The target is a cytidyltransferase-like domain-containing protein from Candidatus Doudnabacteria.

Target sequence: MKKVMVFGVFDLLHPGHISFLKQAKKLGNYLIVSIARDVNVKKTKGFSPVFSEKLRLKHVKDLKIAKKVILGALKNPMDHIQKEKPDVIALGYDQRDYIKNLKVQLHRNGLKTKVVRLKAFRPDRFKSSIMRKKRNN

Starting minibinder: MTLEEEFFRLLEKMSKSKNPKLRKFAKWVLKYGKKNFDEVTLKRIVNDLKQAIEYWEALEELEAQ

In silico complex, binder last:
Amino acid sequence: MKKVMVFGVFDLLHPGHISFLKQAKKLGNYLIVSIARDVNVKKTKGFSPVFSEKLRLKHVKDLKIAKKVILGALKNPMDHIQKEKPDVIALGYDQRDYIKNLKVQLHRNGLKTKVVRLKAFRPDRFKSSIMRKKRNN
Amino acid sequence: MTLEEEFFRLLEKMSKSKNPKLRKFAKWVLKYGKKNFDEVTLKRIVNDLKQAIEYWEALEELEAQ
Repeated sequence: MKKVMVFGVFDLLHPGHISFLKQAKKLGNYLIVSIARDVNVKKTKGFSPVFSEKLRLKHVKDLKIAKKVILGALKNPMDHIQKEKPDVIALGYDQRDYIKNLKVQLHRNGLKTKVVRLKAFRPDRFKSSIMRKKRNN
Repeated sequence: MTLEEEFFRLLEKMSKSKNPKLRKFAKWVLKYGKKNFDEVTLKRIVNDLKQAIEYWEALEELEAQ
């Protein structure tokens, strides 16, 4: 069993989120999704999600991509990382700033978890395709 | 157009989408979504809705070819 863990708000789900989850699933065979808590989103990003954390958890569960979907830790994400003991943590392109600190925290906690960055689903490339089609009309 | 007006315009557009997931999502935002947003939150939500609509419209357009 190869456990992969990802983190995110997953509020207004769209194909980019689904692509991210499917890419993460391919890194192993047991995908764990940690849903950011409402209070932590407000604290770190300055805004509130549209859906409550319980609804966001249900929405991600209903995609039937992940084996396990949990509410994230309120204080220290390492608590859940240590409990789940993932083999891989997959990060999106917009989560780069957390990589260095995450690797330090993994080492301090005796975890050999690999940190992998996933490719962004490129909405600008989709938009460019649409713009070319509109010009030809 | 105010941010609030644009928010509801985007929800109406999603409600009329050919994609049943977007229609269901718009219905859920209206029924279960948080009702009062500060301006910072509303601006982010409007941008996120625009992005989601663009992704779904792009996929629909490619599939029609």

Every structure and binding effect here is computed rather than measured.

The binder's Tyr55, in helix 3, lies against target His14, Pro15, Gly16, Phe121 and Pro123 and hydrogen-bonds to the Phe121 backbone. Does the Y55R design retain less affinity than the starting template?

Prediction: Yes, it retains less. No reliable pose emerges; a flexible, charged chain probably replaces the ring poorly.

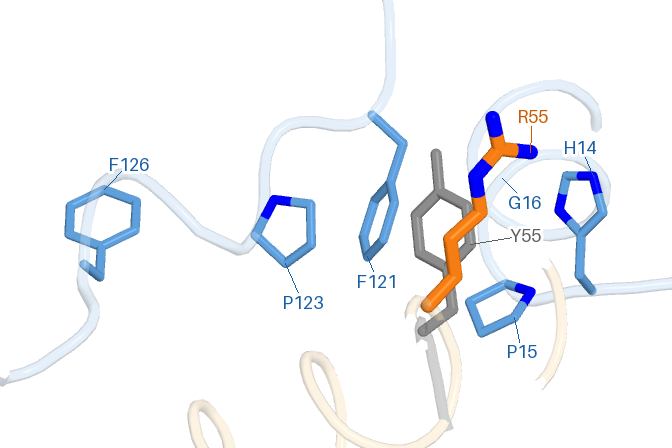
Y55R (old side chain gray, new orange) with target His14, Pro15 and Phe121 (blue). Throughout, dashed lines are the polar contacts of just the one model drawn; only those that persist from model to model count as bonds in the text.

Next door, the binder's Glu54 forms a salt bridge with target Lys127. What's the binding outcome of E54D?

Prediction: No meaningful shift, so the template stays. Aspartate keeps the charge, but the pose is too uncertain to show whether the bridge survives.

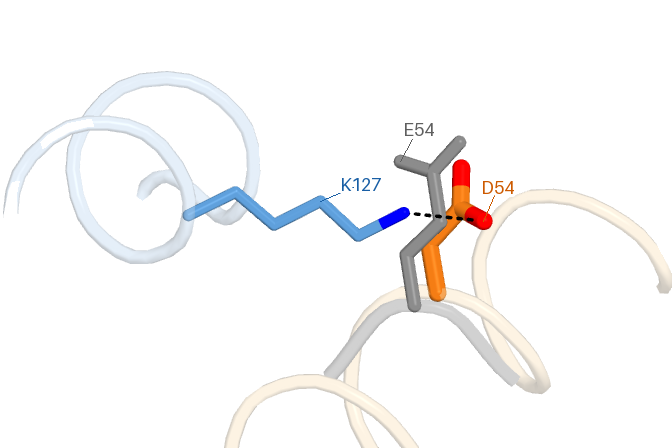
E54D with target Lys127.

Early in helix 3, the binder's Thr41 touches target Phe47 and Ser48 and hydrogen-bonds to the Ser48 backbone. Does T41S cost us any binding?

Prediction: No, it gains a great deal and becomes the template. Serine keeps the hydrogen bond and the Phe47 contact, so threonine's extra methyl may fit awkwardly against this loop.

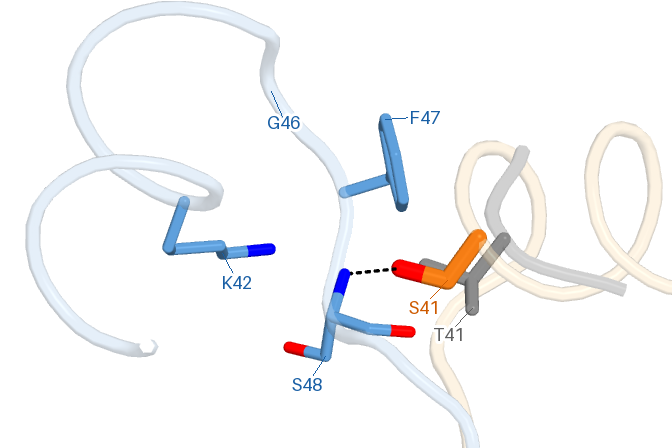
T41S with target Phe47 and Ser48.

The binder's Ser41 now holds that loop, while its Glu61, late in helix 3, has no lasting partner. Could S41Q with E61L weaken the interaction?

Prediction: Yes, it likely weakens it greatly. The binder cannot be placed reliably. Glutamine may be too long for the backbone bond, though either swap could be responsible.

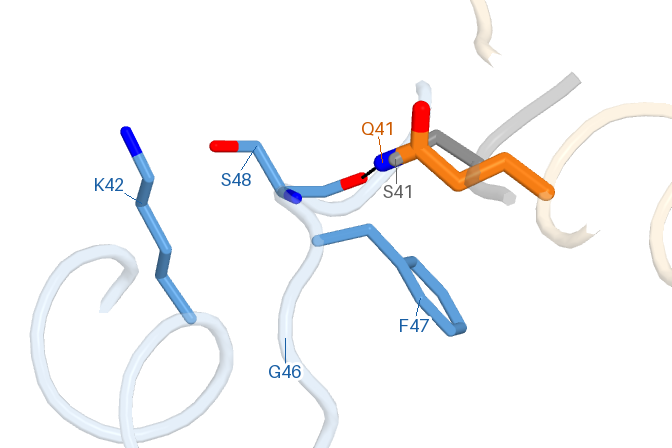
S41Q with target Phe47 and Ser48.

In helix 2, the binder's Val29 rests on target Phe51. What's the binding verdict on V29F?

Prediction: Unfavorable, with much weaker binding and no dependable pose. A phenyl ring probably overfills the space.

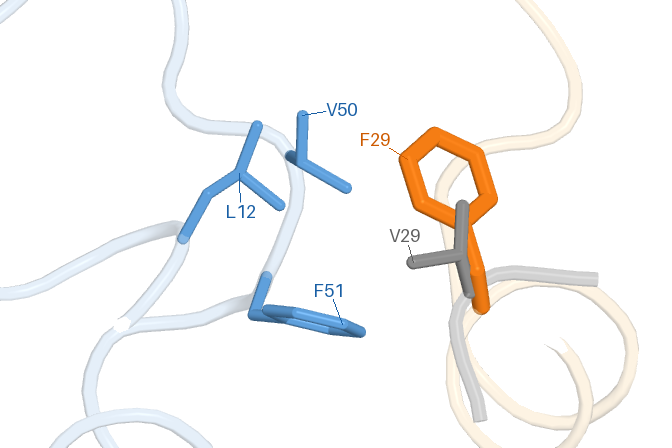
V29F with target Leu12, Val50 and Phe51.

In helix 3, the binder's Gln51 grazes target His14, and its Leu59 meets target Pro15. Does Q51F with L59P weaken or strengthen the grip?

Prediction: It weakens it sharply. Phe51 of the binder reaches target Ile130, and binder Val29 and Trp56 gain target Val50 and Ile18, respectively, but the proline loses Pro15. Proline may distort the helix, although its effect is not isolated.

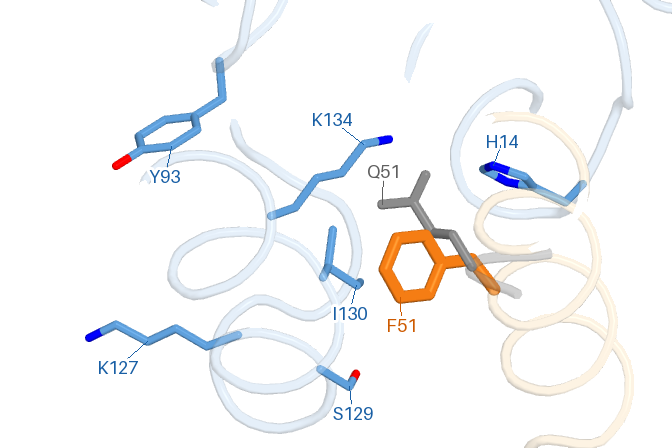
Q51F with target His14 and Ile130.

The binder's Phe25, in helix 2, touches target Leu12, and its Tyr55 now covers target His14, Pro15, Gly16 and Phe126. Does the design with F25Y and Y55F retain less affinity than the template?

Prediction: Yes, it retains less. The new tyrosine shifts to target Leu13, and the new phenylalanine trades Phe126 for target Phe121 and Pro123. Despite contacts gained elsewhere, adding one hydroxyl or removing the other seems costly.

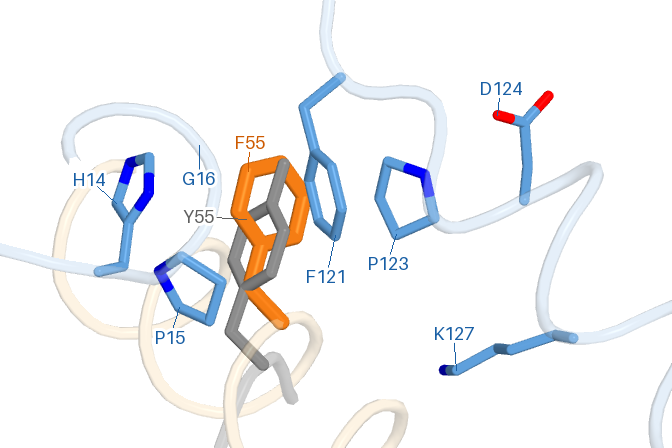
Y55F with target His14, Pro15, Phe121 and Pro123.

The binder's loop residue Gly33 brushes target Val50 and Phe51, while its Glu54 now lacks a steady partner. What's the binding outcome of G33Q with E54A?

Prediction: A large reduction. Glutamine only skims Val50, and alanine holds nothing. The loop may need glycine's backbone freedom, though the two swaps cannot be separated.

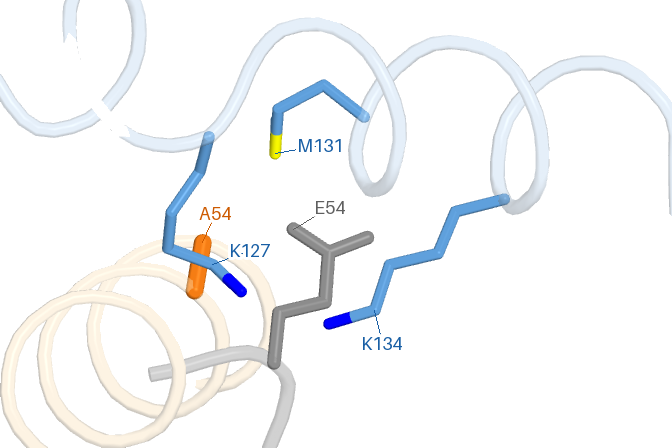
E54A with target Lys127, Met131 and Lys134.

The binder's Tyr32, in helix 2, leans on target Phe51. Does Y32T, with E54N at the unengaged glutamate, cost us any binding?

Prediction: Yes, binding is lost. Threonine hardly reaches target Phe51 and Leu55, and asparagine just grazes target Pro123. Lost aromatic packing is one plausible cause.

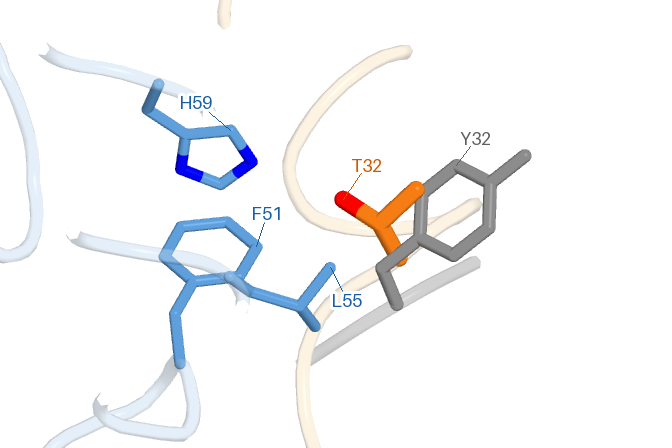
Y32T with target Phe51 and Leu55.

The binder's Arg44, in helix 3, lies against target Phe47. Could R44Q weaken the interaction?

Prediction: Yes, it likely does. Glutamine still touches Phe47; binder Gln51 gains a hydrogen bond to target His14, while binder Tyr55 leaves target Phe126. Arginine's positive charge may suit the Phe47 ring better.

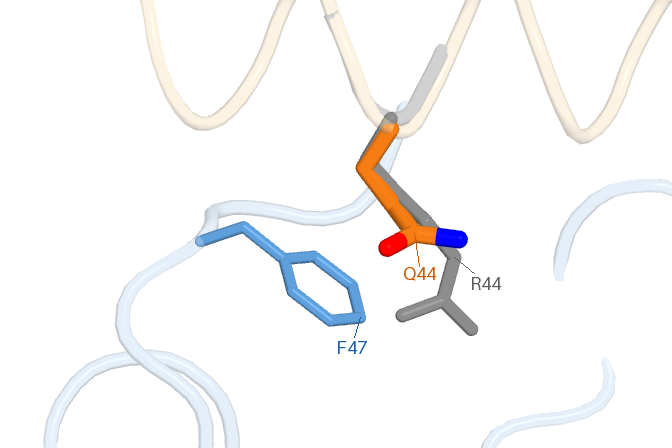
R44Q with target Phe47.

In helix 3, the binder's Val40 skims target Gly46, and its Leu59 touches target Pro15. What's the binding verdict on V40I with L59A?

Prediction: Indifferent, with no real change, so the template stays. Both contacts persist, suggesting some tolerance for size at these positions.

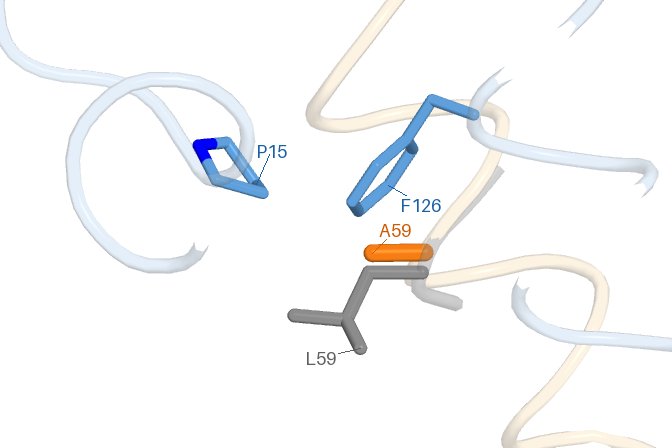
L59A with target Pro15 and Phe126.

The binder's Val29 sits on target Phe51, and its Glu61 has no stable contact. Does V29N with E61I weaken or strengthen the grip?

Prediction: It weakens it greatly, leaving the pose uncertain. A polar amide probably suits this hydrophobic patch poorly, though E61I may contribute.

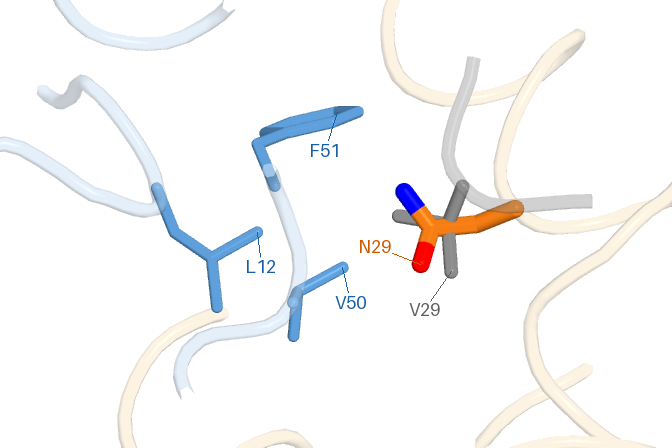
V29N with target Leu12, Val50 and Phe51.

Midway along helix 3, the binder's Leu49 meets target Leu12. Does the L49E design retain less affinity than the template?

Prediction: Yes, far less. No convincing pose forms, probably because burying a charge against leucine is expensive.

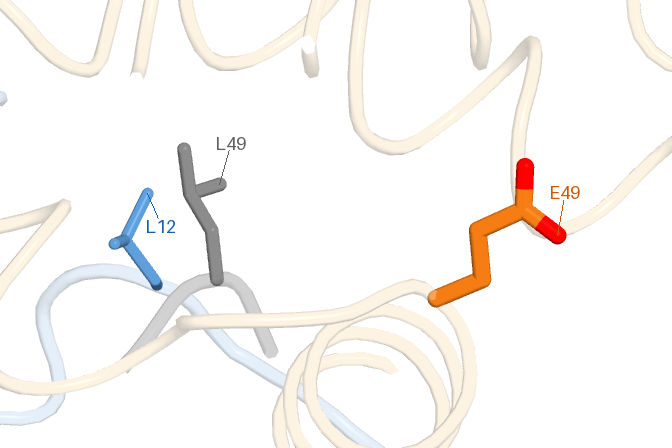
L49E, laid onto the earlier design's pose, with target Leu12.

The binder's Tyr32 contacts target Phe51, while its Ser41 touches target Phe47 and bonds to the Ser48 backbone. What's the binding outcome of Y32L with S41G?

Prediction: A large reduction, with no trustworthy pose. The swaps remove an aromatic ring and a hydrogen-bonding hydroxyl, and either loss could matter.

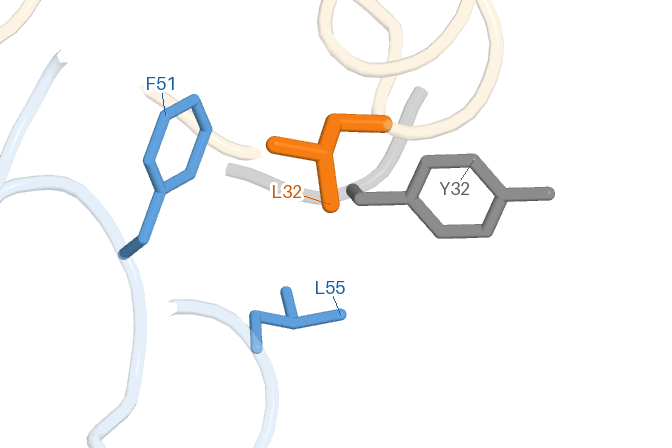
Y32L with target Phe51 and Leu55.

The binder's Tyr55 spans target His14, Pro15, Gly16 and Phe126, while its Glu61 remains unengaged. Does Y55K with E61Q cost us any binding?

Prediction: Yes, binding is lost. Lysine reaches target His14, Pro15 and Phe121, and glutamine finds no steady partner. As with arginine, a charged chain seems a poor substitute for tyrosine.

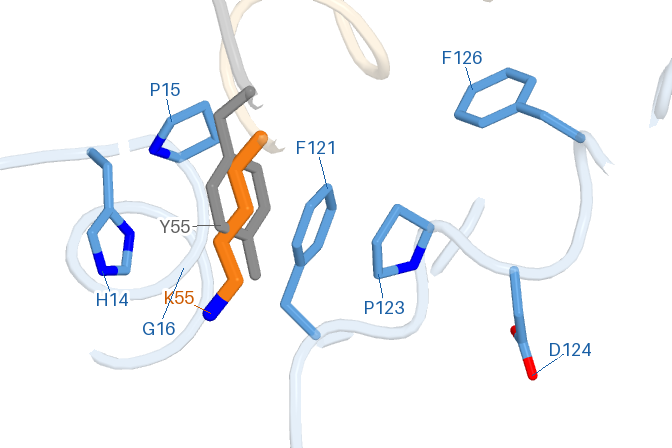
Y55K with target His14, Pro15 and Phe121.

The binder's loop residue Phe37 rests on target Val50. Could F37K weaken the interaction?

Prediction: Yes, it likely weakens it severely. Lysine hydrogen-bonds to the backbone of target Pro49, and binder Tyr55 loses target Phe126. The new bond apparently cannot repay the lost hydrophobic packing.

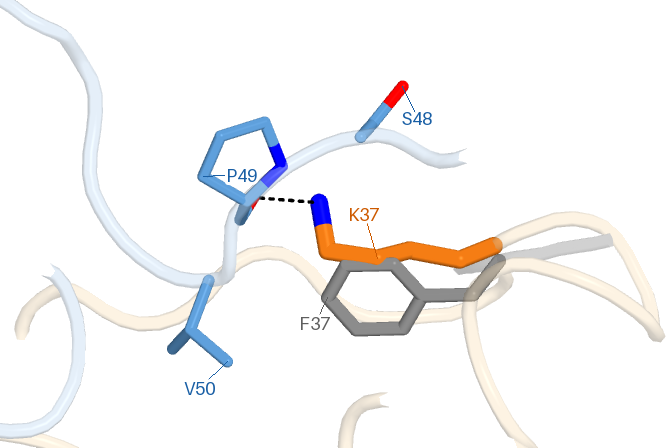
F37K with target Pro49 and Val50.

Back in helix 2, the binder's Phe25 contacts target Leu12. What's the binding verdict on F25M?

Prediction: Favorable, with much stronger binding, and this design becomes the template. Methionine keeps Leu12. Binder Val29 gains target Val50, binder Lys34 gains target Ser48, and binder Gln51 hydrogen-bonds to target His14, although binder Tyr55 leaves target Phe126. The flexible, nonpolar chain may let the interface settle better.

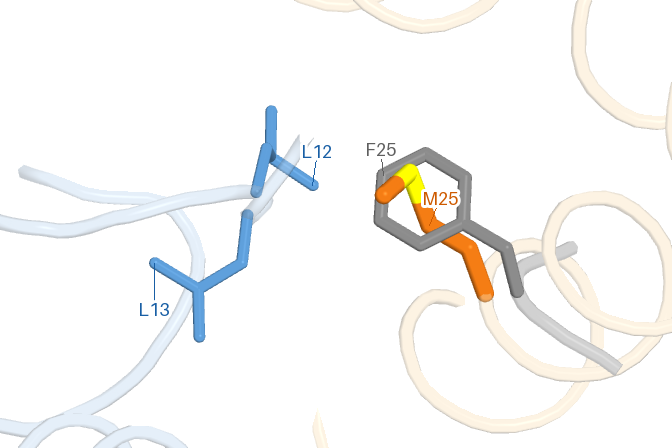
F25M with target Leu12 and Leu13.

The binder's Ala52, in helix 3, sits against target His14. Does A52M weaken or strengthen the grip?

Prediction: It weakens it. Methionine adds target Leu12, and other contacts appear, but binder Gln51 and Tyr55 lose their hydrogen bonds to target His14 and the Phe121 backbone. The extra bulk may nudge the helix out of position.

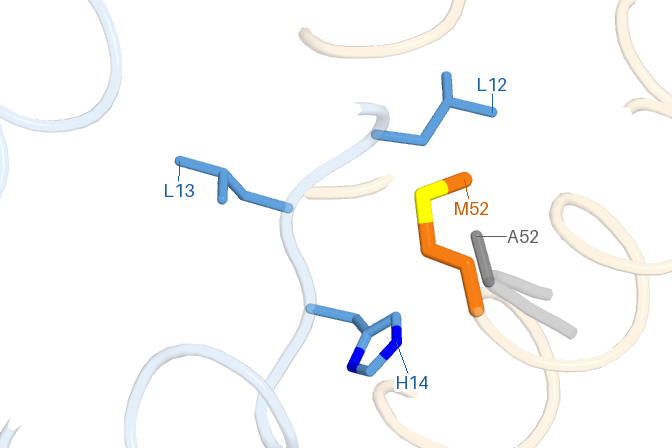
A52M with target Leu12 and His14.

The binder's loop residue Lys34 touches target Ser48 and pairs backbone to backbone with target Val50, which binder Ile45 also contacts from helix 3. Does the design with K34R and I45A retain less affinity than the template?

Prediction: No, it holds more, and both swaps are kept. Arginine preserves lysine's contacts, lies against Val50 and hydrogen-bonds to the backbone of target Pro49; alanine only brushes target Leu12 and Val50. Binder Ser41 gains packing against Ser48, though binder Asp48 nears the like-charged target Asp11. A closer hold on the loop may explain the gain, but neither swap is tested alone.

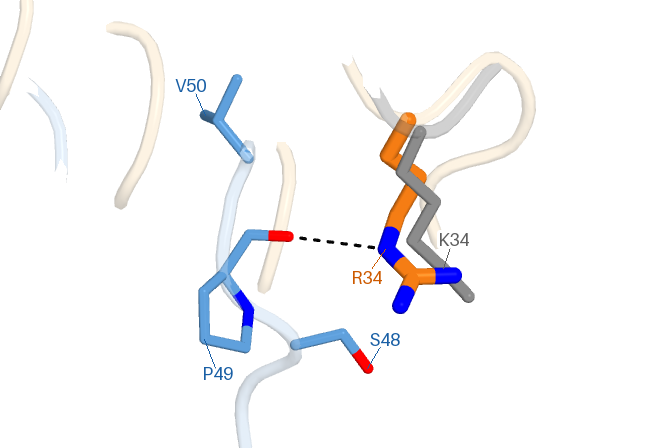
K34R with target Ser48, Pro49 and Val50.

The best design carries F25M, K34R, T41S and I45A and is predicted to bind far better than the start: MTLEEEFFRLLEKMSKSKNPKLRKMAKWVLKYGRKNFDEVSLKRAVNDLKQAIEYWEALEELEAQ

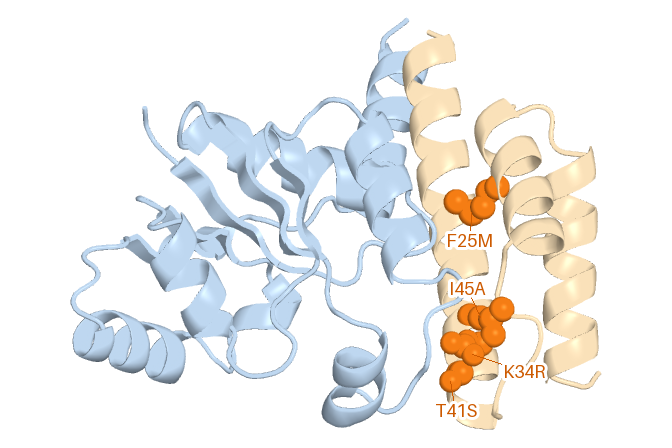
The final complex, with the target pale blue, the binder pale orange and side chains that differ from the start as orange spheres.

The predictions favor nonpolar side chains of well-matched size over target Leu12, Val50 and Phe51. On the binder, that means flexible Met25, compact Val29, aromatic Phe37 and aliphatic Leu49, alongside the untested Trp28. Along the target loop from Phe47 to Val50, they favor backbone hydrogen bonds from the binder's small Ser41 and long Arg34, the latter paired with Ala45, while binder Arg44 lies on target Phe47.

Around target His14 and Pro15, the predictions favor the binder's Tyr55 and a small Ala52 that leaves room for nearby hydrogen bonds. Binder positions 40, 54 and 59 appear to tolerate some change. The swaps to avoid put charge at binder positions 37, 49 or 55, bulk at 29 or 52, or glutamine at 44. With less certainty, since the evidence comes from paired swaps, the predictions also favor keeping the binder's Tyr32 and Gly33, keeping position 29 nonpolar and leaving proline out of helix 3.